# Fitting a minibinder to a TerB family protein

The target, a TerB family tellurite resistance protein from Acanthopleuribacteraceae, presents a site where phenylalanines, leucines and prolines lie among arginines and carboxylates. A binder must cover the nonpolar surface without stranding the charged groups beside it.

Target sequence: MVRGNRARARAAAVKVMAKMALMDERFRASERAFLRDMMPPPADDAAIDRLLESVRHESLDSLTSEIRTYEDRFFIALRAFAMAHVDRDYDSREEKAFLRLVTLLGIKPEDRKLIEETQQRDRHETDFEPNPRLEQLFVRSSFAPMAK

Starting binder, 72 residues: MKKLFFGNRTIAKMAIRQIKEEAAEYFKDDPEGLKKFEEKLDRKAENGELYDYELIGEFDDMESRVKYIMKR

Predicted structure:
């Protein structure tokens, strides 16, 4: 199977997302639902609790170091931003956590803007074409359905 | 009701597009099968019943993904 590296990248992404949810200090039901969507069904509360416990004592530094390509780092940042906005309650604590994440992931300034624009469009538009740069990053990432 | 499956509709849209492209090849000799698959995929996406795993989960091949999606 030629997809072992992709599986590792996806598992590392879920751990980073779980850590971001814990750093919020206000871990919400909406964030739990977001994590559940990223896990294979059935991802019950016990599975989510085990995931959260697995990252509780890990540093964000250590967890992000497992994400080796820029494309994967970009999509982890994009998804973390989406999770922080899942219930419209995005505050300064979530902003600080996100800024720390994008710094550790090395997200370029123009791509930080792309993340923000994409989230705004997702919330306000129902039928739009993805930005071409976003699509180029996606097809090269571990999160595209099929390897390219 | 507008739903954010994945929590980000843009990622889902890009993933669905790639899956439909691969499905067109997988079902090249079965146009009715393709139609049923695409209709189910679109319906699940509209209803918020499509999970990350179904779109970007680890599947060995397109047959495995199709079977998983059609089963649910």
């Amino acid at each position: 199977m030629v997809r072992g590296n992709r599986a590792r990248a996806r598992a590392a992404a879920v751990k980073v997302m779980a850590k971001m949810a814990l750093m919020d200090e206000r871990f919400r039901a909406s964030e739990r639902a977001f994590l559940r969507d990223m896990m294979p069904p059935p991802a019950d509360d016990a599975a989510i609790d085990r995931l959260l416990e697995s990252v509780r004592h890990e540093s964000l530094d250590s967890l992000t170091s497992e994400i080796r390509t820029y494309e994967d780092r970009f999509f982890i940042a994009l998804r973390a931003f989406a999770m922080a906005h899942v219930d419209r309650d995005y505050d300064s604590r979530e902003e600080k956590a996100f800024l720390r994440l994008v710094t550790l992931l090395g997200i370029k300034p123009e791509d930080r803007k792309l993340i923000e624009e994409t989230q705004q469009r997702d919330r306000h538009e129902t039928d739009f074409e993805p930005n071409p740069r976003l699509e180029q990053l996606f097809v090269r990432s571990s999160f595209a359905p099929m390897a390219k | 009701m507008k739903k954010l499956f994945f929590g980000n509709r843009t990622i889902a849209k890009m993933a669905i597009r790639q899956i439909k492209e691969e499905a067109a090849e997988y079902f090249k000799d079965d146009p009715e099968g393709l139609k049923k698959f695409e209709e189910k995929l679109d319906r699940k996406a509209e209803n918020g019943e499509l999970y990350d795993y179904e779109l970007i989960g680890e599947f060995d091949d397109m047959e495995s993904r199709v079977k998983y999606i059609m089963k649910r």

Nothing here has been assayed, and every structure and effect on binding is a computed prediction.

The binder initially meets the site through its first helix, its third helix and adjoining loops, with some contact from the fourth helix. Each candidate is made from, and compared with, the working design, the best one so far.

## R17Q and E22H

With R17Q and E22H, predicted binding stays about where it was. In the first helix, glutamine gives up the binder's R17 salt bridge to target E135, while H22 rests against target M146 as the glutamate did. Binder F5 and F6 gain aromatic contacts, which may offset that loss and the loss of hydrogen bonds to target D122. The working design is unchanged.

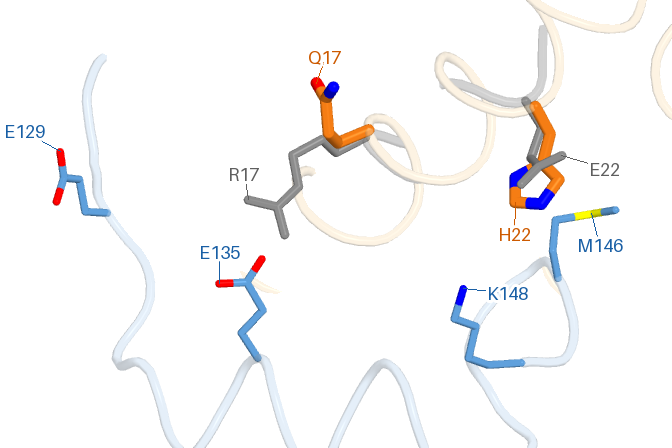
E22H and R17Q near target E129, E135 and M146, with old side chains gray, new ones orange and target residues blue. The close-ups each come from a single predicted structure, whose polar contacts are dashed; the description keeps to bonds found in a majority of the models.

## A15L, D52Q and Y68M

The binder is altered by A15L, D52Q and Y68M, and its modelled grip loosens. Binder L15 adds target F138 to its contact with P145, and M68 loses a marginal touch on target P41. In the third helix, Q52 reduces a salt bridge with target R79 to a hydrogen bond and leaves target M38. The missing charge is a plausible cost, though it is not tested alone.

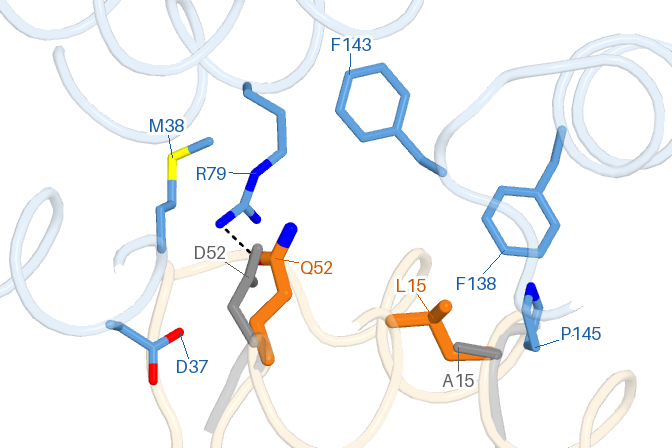
D52Q and A15L with target D37, M38, R79, F138 and P145.

## E22S and Y51T

Following E22S and Y51T, predicted affinity increases. Where the binder's E22 lay against target M146, the short serine hydrogen-bonds to the backbone of M146 and A147, a natural partner for a hydroxyl. Loop residue T51 only grazes target D37, which the tyrosine lay against. The new hydrogen bonds may explain the gain, but the substitutions come as a pair, and both enter the working design.

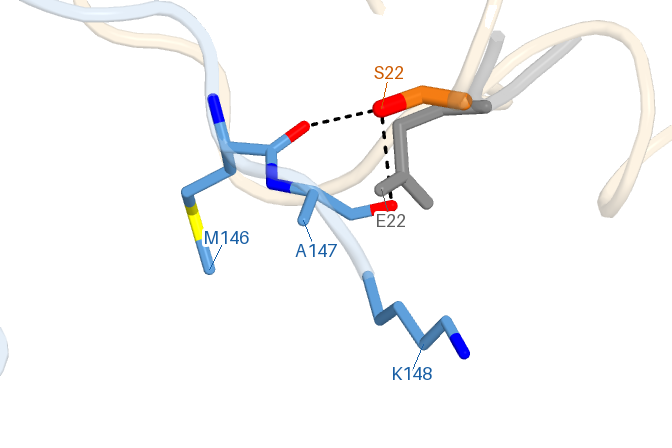
E22S beside target M146, A147 and K148.

## I11V and R17I

With I11V and R17I, computed binding goes down. The smaller binder V11 keeps target F75 and meets F138, but lets go of L78 and R79. Isoleucine at binder position 17 cannot replace the arginine's salt bridges to target E129 and E135, and finds no lasting partner. Either change could contribute, and neither is kept.

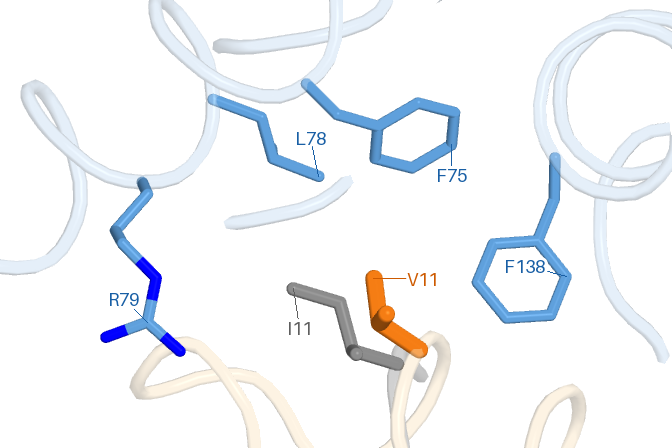
I11V among target F75, L78, R79 and F138.

## I56T

After I56T, the binder's predicted grip is much as before. This third-helix residue keeps its backbone hydrogen bond to target R10, but trades contact with target F75 and F138 for contact with F143 and a hydrogen bond to R79. Threonine has both a methyl and a hydroxyl, which may suit this border between rings and charge. The working design retains isoleucine.

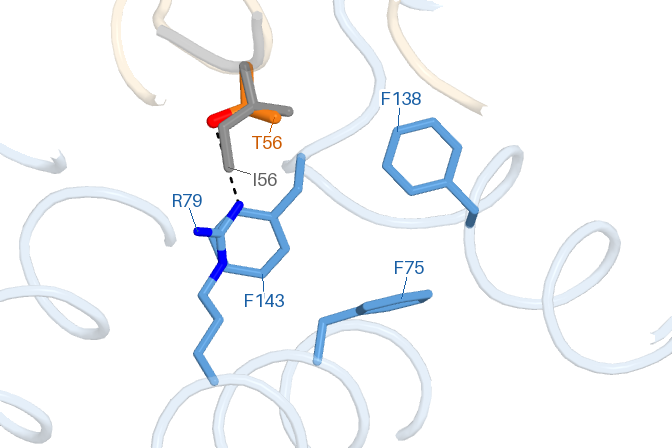
I56T with target F75, R79, F138 and F143.

## F6G, G7A and I11V

Modelled affinity following F6G, G7A and I11V increases. Glycine removes the binder's F6 ring from target A33, F34 and D37. At the start of the first helix, binder A7 settles against target A82, while V11 keeps only target F75. Lost contacts hardly explain a gain, but a flexible loop followed by helix-favoring alanine may let this end seat better. All three are carried forward, with the credit undivided.

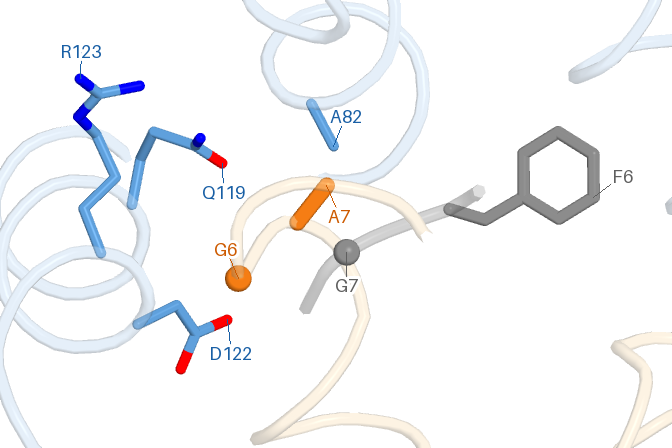
F6G and G7A near target A82, Q119, D122 and R123, with the old binder laid onto the new pose.

## F5E

With F5E, predicted binding goes up. The binder's loop phenylalanine had no stable partner, whereas glutamate forms salt bridges with target R88 and R123. Nearby contacts shift too: binder A7 gains target L78 and Q119, binder N8 meets target F34, and binder T10 gives up its hydrogen bonds to target D122. Placing an acid between arginines is the likely source of the gain, and E5 joins the working design.

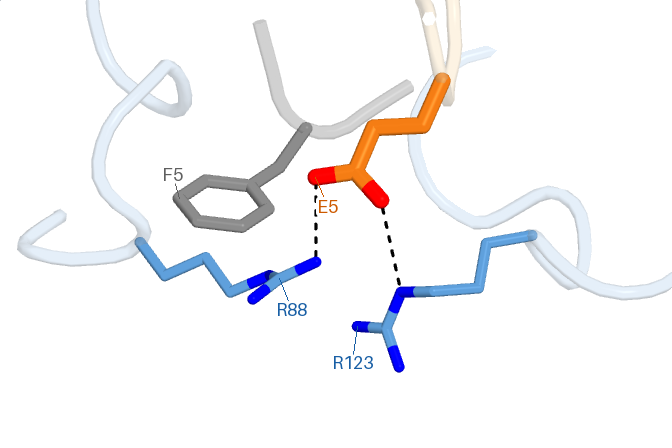
F5E with target R88 and R123, the old binder laid onto the new pose.

## E58G

The substitution E58G loosens the binder's computed hold. In the loop after the third helix, binder E58 forms salt bridges with target R6 and R10, while glycine merely brushes R10. Binder D52 picks up a bridge to that arginine, apparently without making up the loss. The glutamate stays.

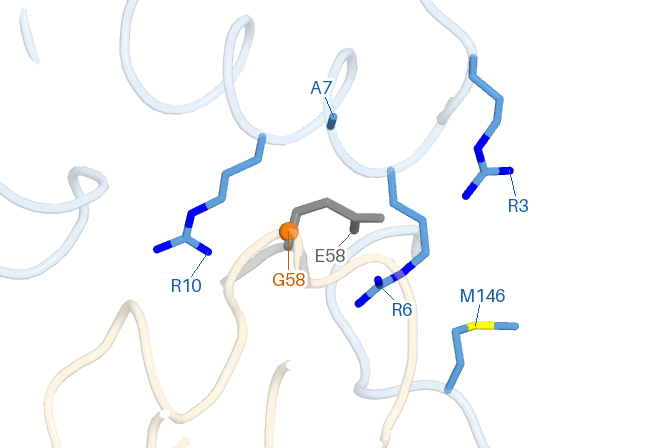
E58G facing target R3, R6, A7 and R10.

## N8D, I19V and E58A

Following N8D, I19V and E58A, expected affinity decreases. Binder D8 turns a hydrogen bond with target R79 into a salt bridge, and V19 still touches target P145. Binder A58 lies against target R10 but cannot pair with its charge or that of R6. This echoes the glycine result, although binder A7 also loses target L78 and Q119.

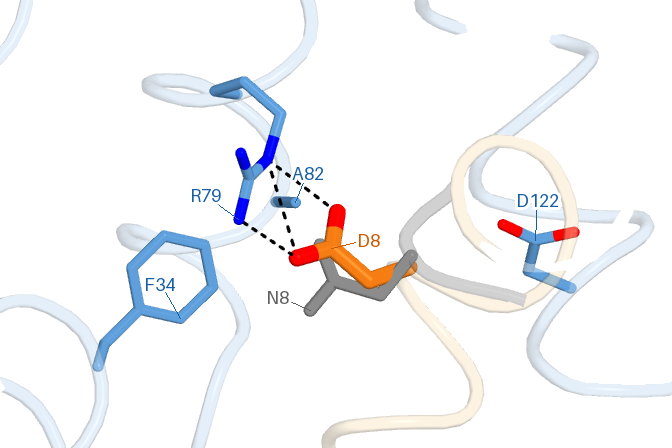
N8D among target F34, R79, A82 and D122.

## L4F, I56N and E58G

With L4F, I56N and E58G, modelled binding falls. Binder F4 only skims target D37, where the leucine had no settled contact. Binder N56 keeps the backbone bond to target R10 but leaves F75 and F138, and G58 again forfeits the arginine pairing. A new bridge from binder K3 to target D37 does not appear to compensate.

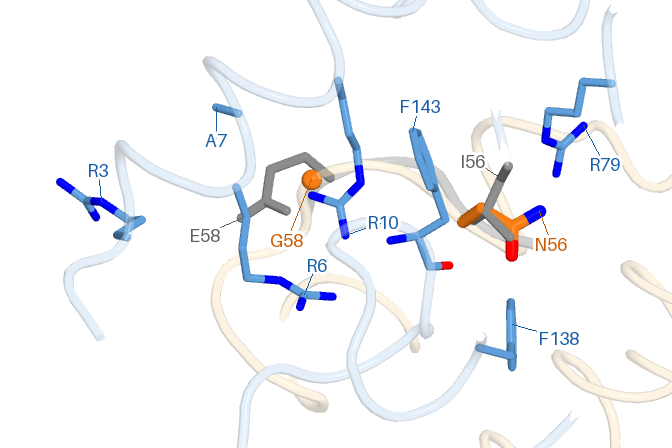
I56N and E58G with target R6, R10, R79, F138 and F143.

## T10V and I56N

The binder is altered by T10V and I56N, and its predicted grip loosens sharply. Valine resembles threonine in shape, and at binder position 10 it retains target T118, F128, P130 and L134. Binder N56 again leaves target F75 and F138. The contacts point toward position 56, but this pair cannot separate the two effects.

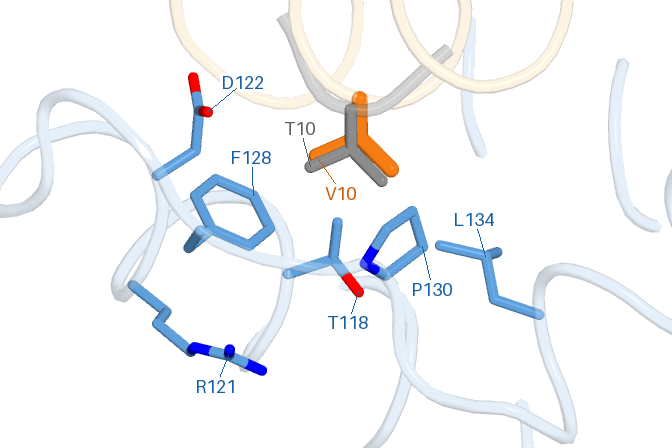
T10V surrounded by target T118, F128, P130 and L134.

## I56N

Following I56N alone, computed affinity drops steeply. The backbone bond to target R10 survives, but contact with target F75 and F138 goes, as do the salt bridges of nearby binder E58. Threonine also left these rings, yet found other partners in an earlier working design. Asparagine finds none, which suggests that this position needs some nonpolar surface and may help to orient the following loop.

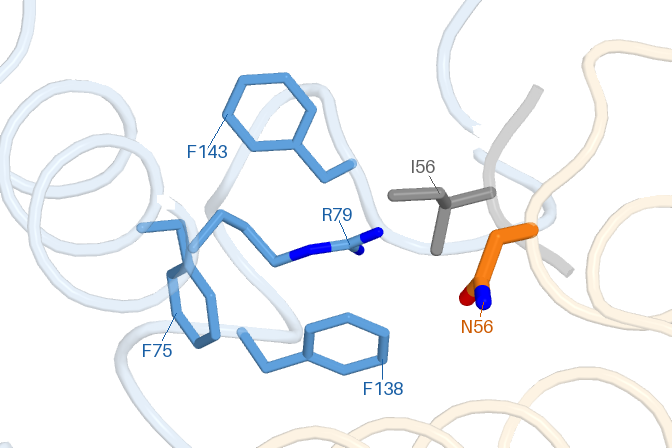
I56N near target F75, R79, F138 and F143.

## K13R and E58D

With K13R and E58D, predicted binding declines. Binder K13 lay along target F128 and P130 and hydrogen-bonded to the F128 backbone; arginine exchanges all this for a salt bridge to target D127. The shorter binder D58 still pairs with target R10 but no longer with R6. Both substitutions conserve charge, so reach and shape probably matter too.

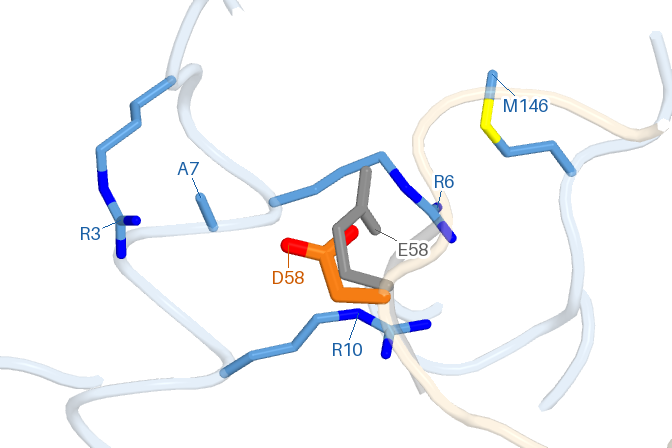
E58D opposite target R3, R6 and R10.

## T10V and Q18M

Introducing T10V and Q18M weakens the modelled grip. Binder M18 extends the glutamine's contact with target P145 to F138 and A144. However, binder V10 loses target T118, and binder R9 and K13 no longer lie against target F128. Disturbance along that target loop may outweigh the methionine's added coverage.

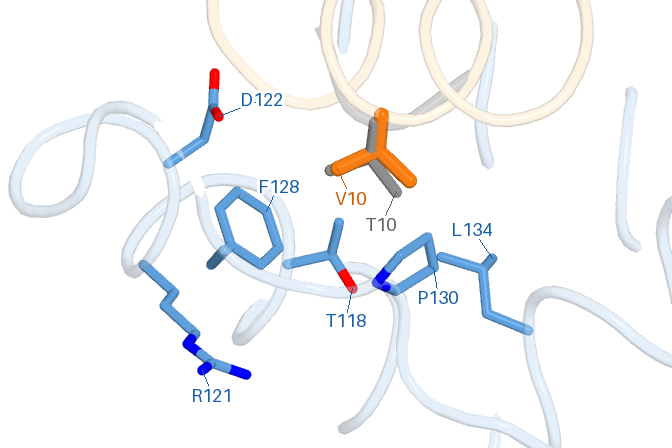
T10V with target T118, F128, P130 and L134.

## Q18M and I56N

Expected affinity following Q18M and I56N decreases greatly. Binder M18 spreads over target F138, V139, A144 and P145, while N56 withdraws from target F75 and F138. The result resembles that of I56N alone, so extra nonpolar contact from the first helix does not seem to repair the loss.

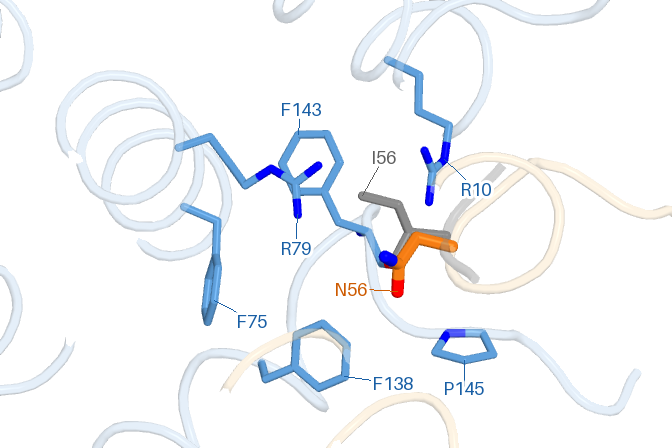
I56N with target R10, F75, F138 and F143.

## E5D, A15S and I56M

With E5D, A15S and I56M, computed binding goes down. Binder D5 touches target R123 but loses the glutamate's salt bridges, presumably for lack of reach. The polar binder S15 keeps target P145 and loses F138. Binder M56 preserves the isoleucine's partners, making the other substitutions likelier causes, though none is isolated.

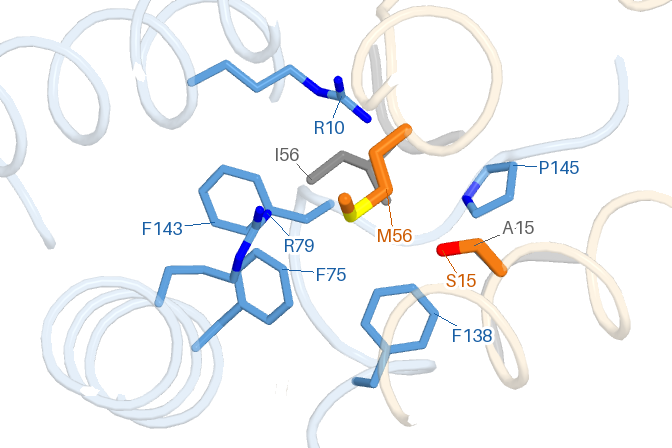
I56M and A15S with target F75, F138, F143 and P145.

## T10V and F59Y

The binder is altered by T10V and F59Y, and its predicted hold becomes much weaker. Binder V10 retains the threonine's neighbors, and loop residue Y59 just grazes target R3, where the phenylalanine had no persistent contact. Binder R9 moves from target F128 to D122. These modest shifts do not explain so large a decline.

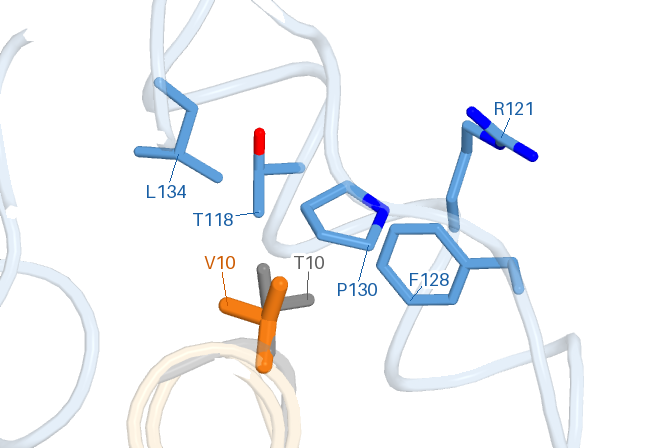
T10V beside target T118, R121, F128, P130 and L134.

## What the target asks of a binder

The best design is the candidate that introduced F5E, which also carries F6G, G7A, I11V, E22S and Y51T. It is predicted to bind far better than the start, with a confidently modelled interface.

Final sequence: MKKLEGANRTVAKMAIRQIKESAAEYFKDDPEGLKKFEEKLDRKAENGELTDYELIGEFDDMESRVKYIMKR

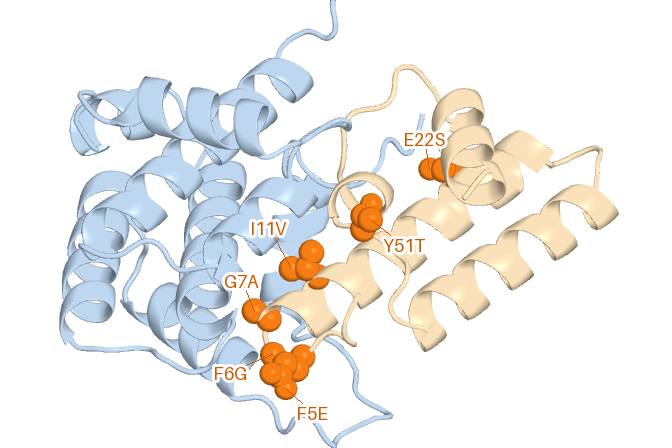
The final complex, with the target pale blue, the binder pale orange and side chains that differ from the start as orange spheres.

The predictions favor a nonpolar center held between acidic anchors. Binder V11, M14, A15 and I19 cover the surface formed by target F75, L134, F138 and P145, and I56 meets F75 and F138 from the third helix. Threonine at binder position 56 appears tolerable, but asparagine is the clearest thing to avoid.

At the edges, they favor glutamate at binder position 5, facing target R88 and R123, and at 58, facing target R6 and R10. Every candidate that shortens or removes either acid fares worse.

Evidence from combined substitutions is less direct. It favors keeping binder D52 against target R79, K13 along target F128, R17 near target E129 and E135, and small residues at binder positions 6 and 7. Binder S22 and T51 arrive with a predicted gain, though the serine's hydrogen bonds do not persist in the final model. Binder T10 is best retained, since every candidate with valine there loses ground despite similar contacts.